# Designing a minibinder against a LysR-type protein

Target, an HTH lysR-type domain-containing protein from Pseudomonadota: MTRALPPLNALRAFEAAARHLSFKLAADELNVTPAAVSHHVKALEDALGVDLFHRLTRALRLTDAGEAALPVLTEGFDKLAEGVDEMRTFCDSGLLTVSVSPSFGSMWLVPKLDRFRTRHPDIEIRIDGTDRLVDVARGEVDVAIRYGLGDYKGVRVDHLFSQRNIPVCSPALLDGDTPLARPEDLRQHTLLHVEWSDAQASWRMWLMAAGLRDIDPMRGLHFTHEGMAVDAALDGQGVALVGDRIVAGHLAAGRLVRPFQPDLNTPLNFCYYVLSGRDRLARPKVAAFRDWLIEEARGQRPGAGVEAQ

Starting design, a 63-residue minibinder: MAAKLTDEELKELENGNFEPVDSLLERIFDLGDPKDIQKNLKKLYKSYDKAVEKERRAKAARQ

A model of the two together, with the target as the first chain:
């Protein structure tokens, strides 16, 4: 493959001057003189036979040719910078960086991590429990796991699992003086709310589907994170509405129980997804972690799928 | 294909007719597009809250 390019320094001078609309600011960025920037740009224009700037008395403006070229050249130099970053971090970047929600991290991922580390002892892991949007496409982290609609752009998206929100409480709450066996009994108990972005995940949805119009859907305690509501439920403070896959460990251990049978299951559209960079140069540590996550979500073995997908 | 909620349906609910709530929920869930589902569910919540408040006030006025 042969690339017919003018000198890269001339293209670099144009790109900086076009972004700033100023030879002086471009020179400051590039650590050269404004005369050098002007010279490079003029040499480029002469080599191409095309004007790229209009040099006005009080302004620098792009020609149509300059306007058309700028976004493409900016992307090109961004790609070159990514390549240089890869050169700097090669081999010493054994650290796999993972962004997850705090609740998913603490309740689903962390309890399973030792199985990953046993299988891949050479992969170091950093887990950041945050709801902040991260730029997986640009490499801010290697992997993100997010609860959402799956409509993420510019990244590889793998479905991890779906779940149902279920009422849960401590066994101590069932043993108390106040009945809790039917949905109507919620009138006498504290509701533990999670501030979901998924409107279907709320106590409001659950109460409406149950026909419980006399219960204030905003009554009770409100938490920004699912794990806080789970902690309050474990402490016997009320009834939480939380993801069944997230609290599965607590249910299995009997630390939480489901107070209602049969339970009302409201559908959810949000699922957990694994986000990773699009693989043009496959990264073995990312693929290993992603594949392990999907395997864990499906169960203990190939074909053992206890998950409803 | 399920149809989105109409203003007429939401107004009937706001006037105290709770009978169609289950069918409205089923239709919302059948819309297919998750963003349409979220949008229509939020509309239903708003009208449902109005209807419940109207019912609550009507009960208080009789007592």
């Amino acid at each position: 493959m042969t690339r017919a390019l003018p000198p890269l320094n001339a293209l670099r001078a144009f790109e900086a001057a076009a972004r700033h609309l100023s030879f002086k600011l471009a020179a400051d960025e590039l650590n050269v003189t404004p005369a050098a920037v002007s010279h490079h740009v003029k040499a480029l224009e002469d080599a191409l036979g095309v004007d790229l700037f209009h040099r006005l008395t009080r302004a620098l403006r792009l020609t149509d040719a300059g306007e058309a070229a700028l976004p493409v050249l900016t992307e090109g130099f961004d790609k070159l910078a990514e390549g240089v970053d890869e050169m700097r971090t090669f081999c010493d970047s054994g650290l796999l960086t993972v962004s997850v929600s705090p609740s998913f991290g603490s309740m689903w991922l962390v309890p399973k991590l030792d199985r990953f580390r046993t299988r891949h002892p050479d992969i170091e892991i950093r887990i950041d429990g945050t709801d902040r949007l991260v730029d997986v496409a640009r490499g801010e982290v290697d992997v993100a796991i997010r609860y959402g609609l799956g409509d993420y752009k510019g990244v590889r998206v793998d479905h991890l699992f779906s779940q149902r929100n279920i009422p849960v409480c401590s066994p101590a709450l069932l043993d108390g003086d106040t009945p809790l066996a039917r949905p109507e009994d919620l009138r006498q108990h504290t509701l533990l709310h999670v501030e979901w972005s998924d409107a279907q995940a709320s106590w409001r949805m659950w109460l409406m589907a149950a026909g419980l119009r006399d219960i204030d859907p905003m009554r009770g305690l409100h938490f920004t994170h699912e794990g806080m509501a789970v902690d309050a439920a474990l402490d016997g403070q009320g009834v939480a509405l939380v993801g069944d896959r997230i609290v599965a460990g607590h249910l299995a251990a009997g630390r939480l129980v489901r107070p209602f049978q049969p339970d009302l299951n409201t559908p959810l559209n949000f699922c957990y997804y694994v986000l990773s960079g699009r693989d043009r140069l496959a990264r073995p540590k990312v693929a290993a972690f992603r594949d392990w996550l999907i395997e864990e979500a499906r169960g203990q073995r190939p074909g053992a799928g206890v998950e409803a997908q | 294909m399920a149809a989105k909620l109409t203003d007429e349906e939401l107004k009937e609910l706001e006037n105290g007719n709770f009978e169609p709530v289950d069918s409205l929920l089923e239709r919302i869930f059948d819309l297919g597009d998750p963003k349409d589902i979220q949008k229509n569910l939020k509309k239903l919540y708003k009208s449902y809250d109005k209807a419940v408040e109207k019912e609550r006030r009507a009960k208080a006025a009789r007592q």

The site combines a helical stretch of the target (R204, M205, M208, A209) with loops carrying L149, S197 to Q200, R213 and P267 to F270. The binder faces it with helices 2 and 3. All structures and binding changes here come from a computational model, not from measurement.

Residues with three-digit numbers belong to the target, and all others to the binder. Each candidate is compared with the parent sequence, the best design so far.

## The methionines and neighbouring loops

Is this binder improved by L25Y+K42R? L25, in helix 2, rests on M205, M208 and A209; K42, in helix 3, has no lasting contact.

Prediction: It appears not; binding worsens. Y25 trades A209 for T266, R42 finds no partner, and F29 loses M205. The larger ring may crowd the methionine patch.

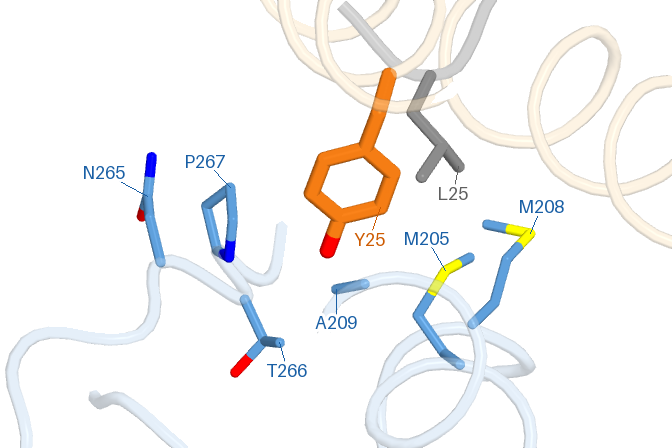
L25Y near M205, M208 and A209, with the old side chain gray, the new one orange and target residues blue. Here and below, any dashes link polar atoms that lie close in one sampled model; the description keeps to bonds found in a majority of the models.

True or false: I37V+R56S strengthens binding. In helix 3, I37 grazes Q200 and N269, while R56 holds no steady contact.

Prediction: False; binding is essentially unchanged, and the parent sequence stays. V37 brushes the same residues and S56 is unengaged, so little seems at stake.

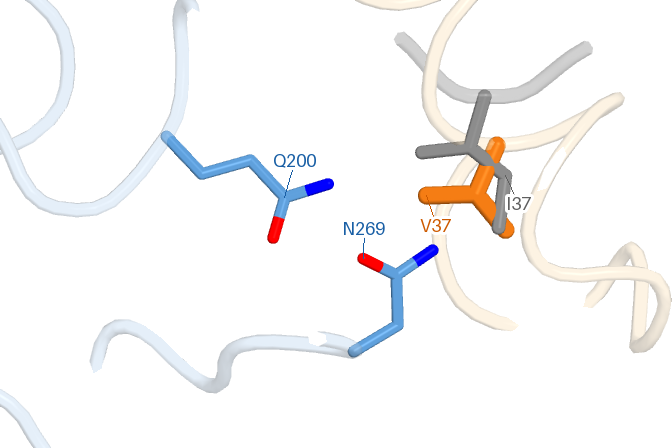
I37V beside Q200 and N269.

## Along helix 3

Assess whether D49Y+E55D damages binding. D49 forms a salt bridge with R204, and E55 with R213.

Prediction: It does, severely. The model cannot place the binder reliably. Removing one charge and shortening the other side chain probably weakens the pairing with these arginines.

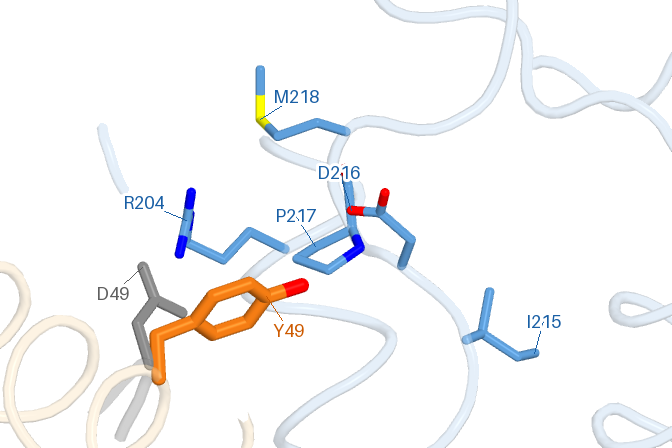
D49Y near R204, overlaid on the parent's pose.

Is binding better after I37P+Y48F, or not? I37 lightly touches Q200 and N269; Y48 lies against M208 and R213.

Prediction: Not. It's much worse, with no dependable pose. Proline may distort helix 3, though the loss of tyrosine's hydroxyl could also matter.

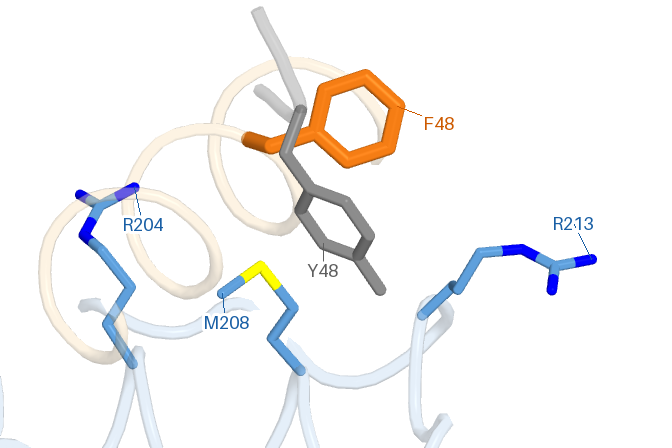
Y48F with R204, M208 and R213, overlaid on the parent's pose.

Does P34L+Q38E improve complementarity at the interface? P34 sits against L149, and Q38 skims D198, Q200 and F270.

Prediction: Yes, binding improves, and this candidate becomes the parent sequence. L34 reaches both L149 and F270, while E38 brushes S197, D198 and A199. The binder shifts, bringing F29 and I37 onto A199. Leucine plausibly covers the hydrophobic patch better, but either substitution could drive the gain.

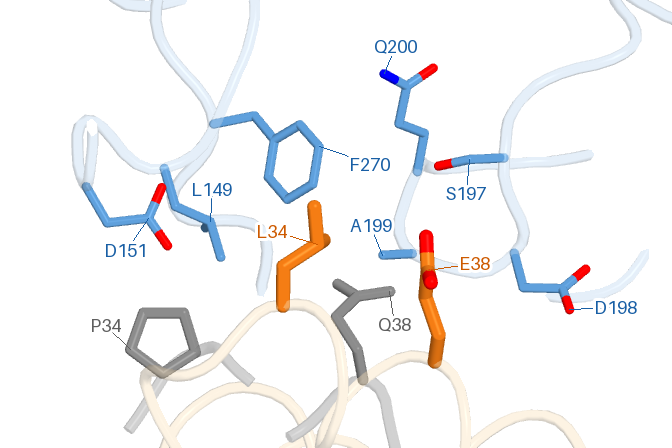
P34L+Q38E among L149, S197 to Q200 and F270.

## Around A209 and A199

Is this binder improved by D22N+L44H? D22, in helix 2, only just reaches A209; L44, in helix 3, leans on M208.

Prediction: It appears not; binding worsens sharply and the placement becomes uncertain. A polar histidine may be a poor partner for methionine.

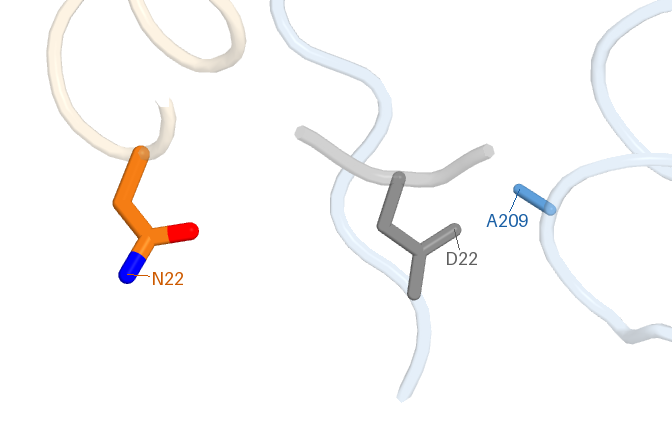
D22N beside A209, overlaid on the parent's pose.

True or false: D22N+F29Y strengthens binding. D22 grazes A209, and F29, in helix 2, nestles against A199, M205, P267 and L268.

Prediction: True, binding improves, and both substitutions join the parent sequence. N22 settles on A209 and hydrogen-bonds to its backbone. Y29 keeps the ring's packing and hydrogen-bonds to the A199 backbone, while its own backbone bonds to N269. Both side chains gain a hydrogen-bond donor, which likely suits exposed target backbone. This also points to L44H as the previous candidate's problem.

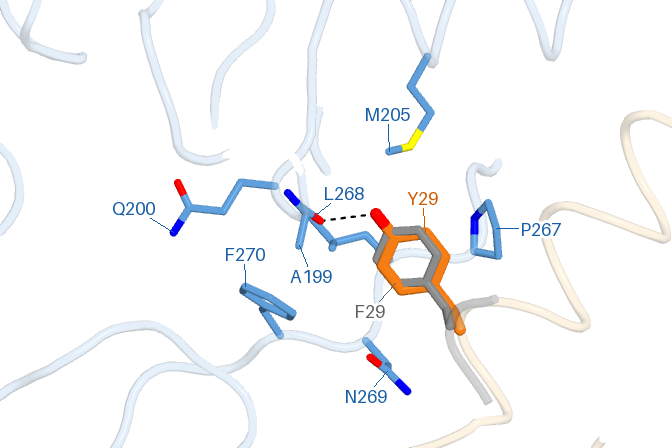
F29Y among A199, M205 and P267 to F270.

Assess whether Y29E+E55F damages binding. Y29 packs and hydrogen-bonds between the A199 and P267 loops; E55 pairs with R213.

Prediction: It does; binding suffers greatly, and no credible pose emerges. The candidate gives up both a well-packed ring and a salt bridge, and either loss could be responsible.

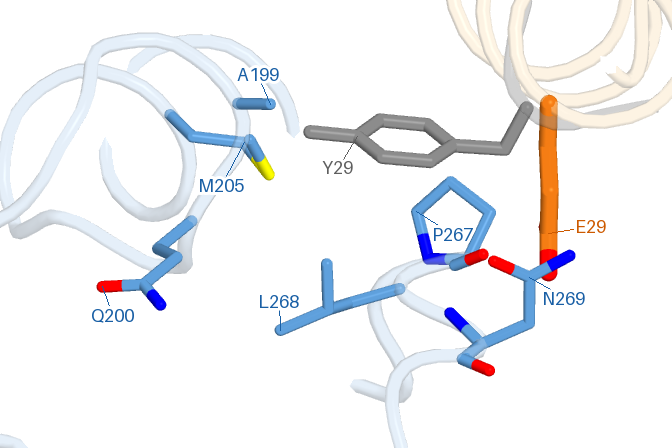
Y29E near A199, M205 and P267, overlaid on the parent's pose.

## R213 and the adjoining hydrophobic surface

Is binding better after F18Q+E55D, or not? F18, in helix 2, lies on R213, with which E55 forms a salt bridge.

Prediction: Not. It's worse. Q18 touches G211 and hydrogen-bonds to R213 and the M208 backbone, and D55 keeps the bridge, but N22 loses its hold on A209. The new bonds apparently fail to repay what is lost.

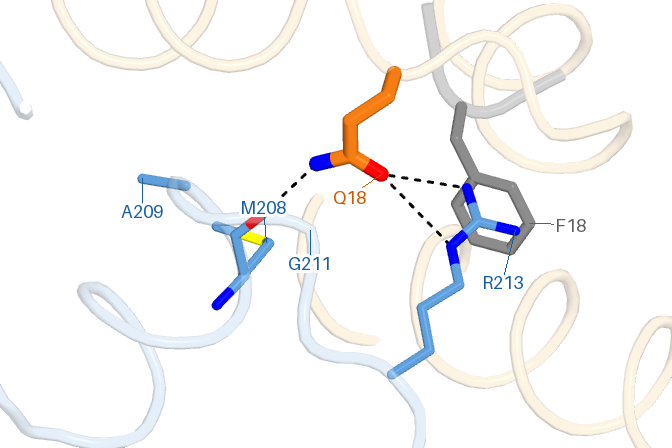
F18Q with M208, A209, G211 and R213.

Does L44G+V52E improve complementarity? L44 contacts M208, and V52, in helix 3, rests against R213.

Prediction: No, binding worsens greatly, leaving the pose unresolved. Glycine removes packing and can loosen a helix, which may outweigh any attraction between E52 and R213.

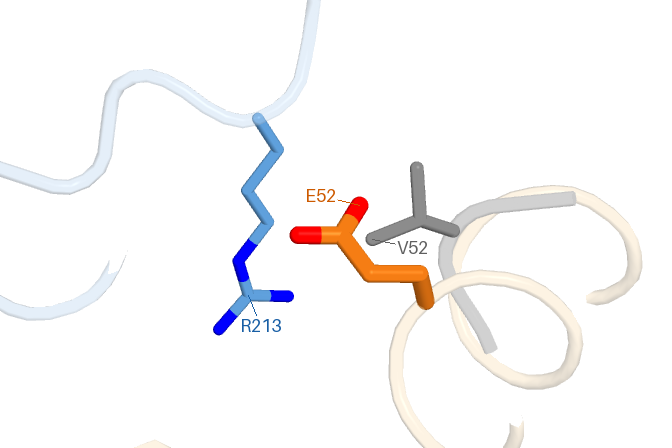
V52E beside R213.

Is this binder improved by L25A+E55M? L25 now covers M205, M208 and P267; E55 pairs with R213.

Prediction: It appears not; binding falls steeply, without a trustworthy pose. Alanine probably leaves a gap over the methionines, and M55 cannot form a salt bridge.

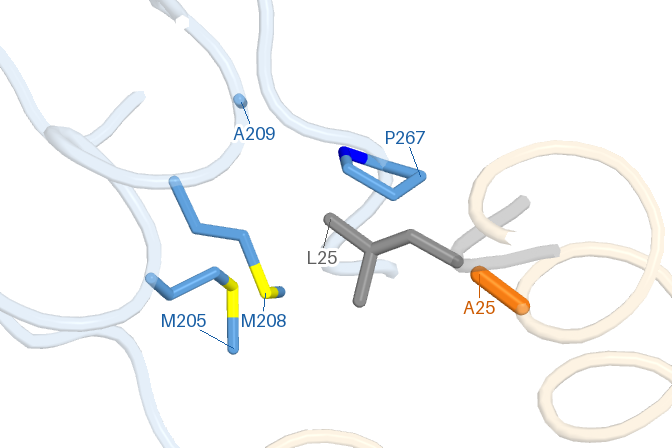
L25A near M205, M208 and P267, overlaid on the parent's pose.

True or false: L34Y+Y48E strengthens binding. L34 touches L149 and F270; Y48 spans M208 and R213.

Prediction: False; binding gets far weaker, and the model finds no convincing arrangement. Glutamate could attract R213 but lacks a ring to cover M208, and Y34 may be too bulky.

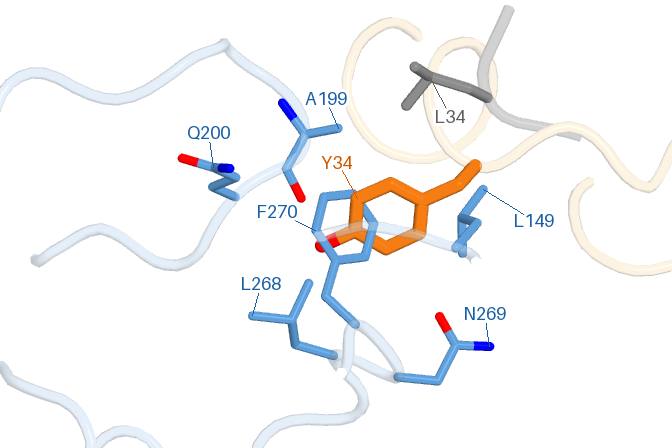
L34Y near L149 and F270, overlaid on the parent's pose.

Assess whether Y45L+Y48F damages binding. In helix 3, Y45 lies against R204 and M208, and Y48 against M208 and R213.

Prediction: It does, badly, and the binder's position is uncertain. Tyrosine's broad ring and polar tip may suit this border between methionine and arginine, though the two substitutions cannot be separated.

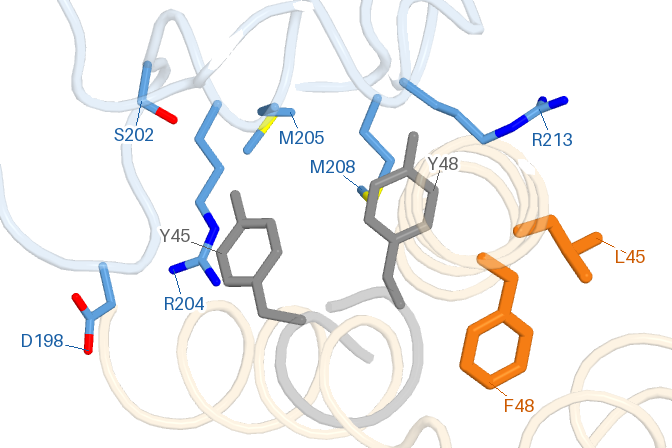
Y45L+Y48F with R204, M208 and R213, overlaid on the parent's pose.

Is binding better after F18D+Y48M, or not? Both original rings contact R213, and Y48 also meets M208.

Prediction: Not. It's far worse, with no reliable placement. Flat rings can lie along arginine, and an opposite charge or a flexible chain seems insufficient to replace this pair.

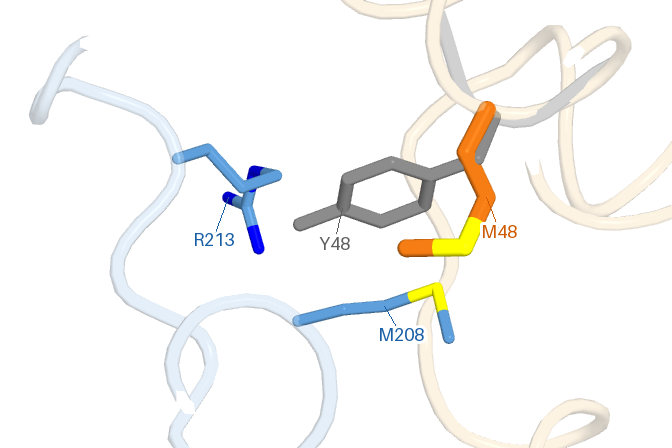
Y48M beside M208 and R213, overlaid on the parent's pose.

## The face of helix 2

Does F18M+L25I improve complementarity? F18 rests on R213, and L25 on M205, M208 and P267.

Prediction: No, binding worsens markedly. M18 contacts M208 instead of R213, and I25 retains only M205. Both remain hydrophobic, which suggests that shape matters too.

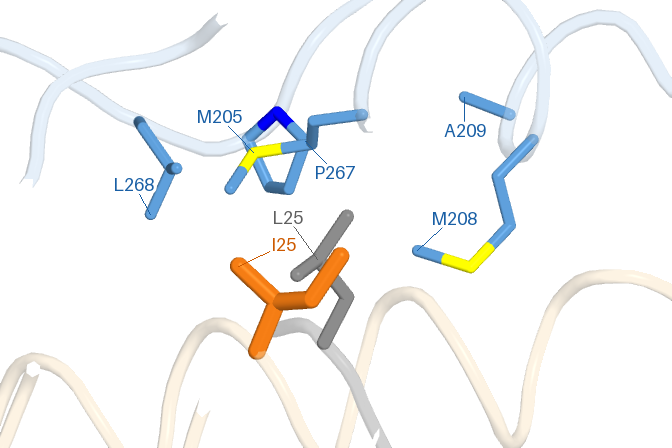
L25I near M205, M208 and P267.

Is this binder improved by V21F+L44I? V21, in helix 2, and L44 both press on M208.

Prediction: It appears not; binding is much weaker. F21 reaches M208 and A209, but I44 loses steady contact, L25 leaves M208, and N22 loses its hydrogen bond to A209. D33 also approaches the like-charged D151. The bulky ring may push its neighbours out of place.

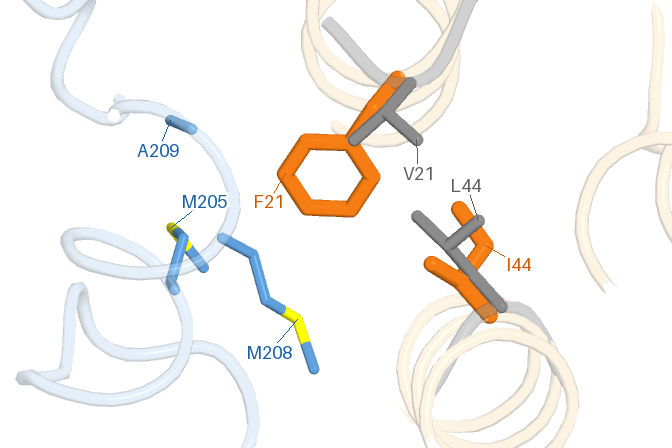
V21F+L44I around M205, M208 and A209.

True or false: F18L+Y29N strengthens binding. F18 lies on R213; Y29 touches A199, M205, P267 and L268, with hydrogen bonds to A199 and N269.

Prediction: False; binding gets far weaker. L18 still touches R213, and D30 gains a hydrogen bond to N269. N29, however, keeps only P267, packing against it and bonding to its backbone. Asparagine is probably too small to fill the space the ring occupied.

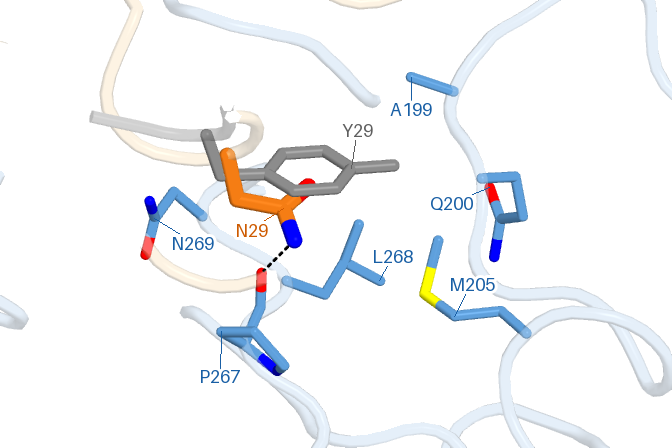
Y29N among A199, M205 and P267 to N269.

## What this target wants from a binder

The best design carries D22N+F29Y+P34L+Q38E. It has a confidently modelled interface and is predicted to bind far better than the start.

Its sequence: MAAKLTDEELKELENGNFEPVNSLLERIYDLGDLKDIEKNLKKLYKSYDKAVEKERRAKAARQ

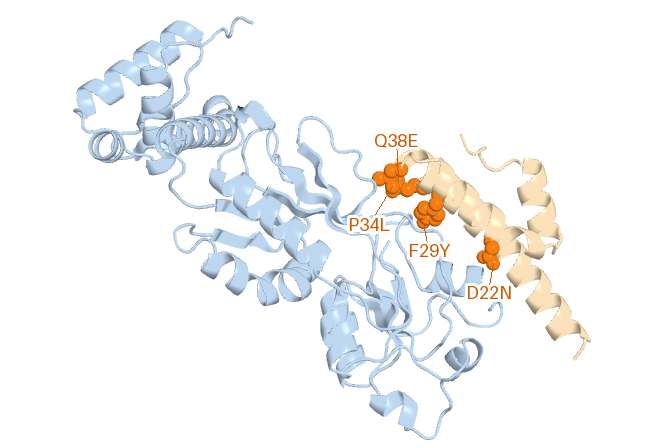
The whole final complex, with the target pale blue, the binder pale orange and the changed side chains as orange spheres.

Because substitutions come in pairs, preferences at single positions are inferences. The predictions favor a closely fitted hydrophobic centre, with V21, L25 and L44 on the target's methionines and L34 against L149 and F270. They favor aromatic rings at binder positions 18, 45 and 48, beside R204 and R213, and acidic residues at 49 and 55 to pair with those arginines. Y29 and N22 add hydrogen bonds to the target's backbone while also packing against it. E38 lies by A199, though its own contribution is unclear.

The predictions argue against shrinking, enlarging or rebranching the central hydrophobic side chains, trading rings for smaller polar residues, removing the salt bridges, and putting proline or glycine within helix 3. New hydrogen bonds appear useful only when the surrounding packing survives.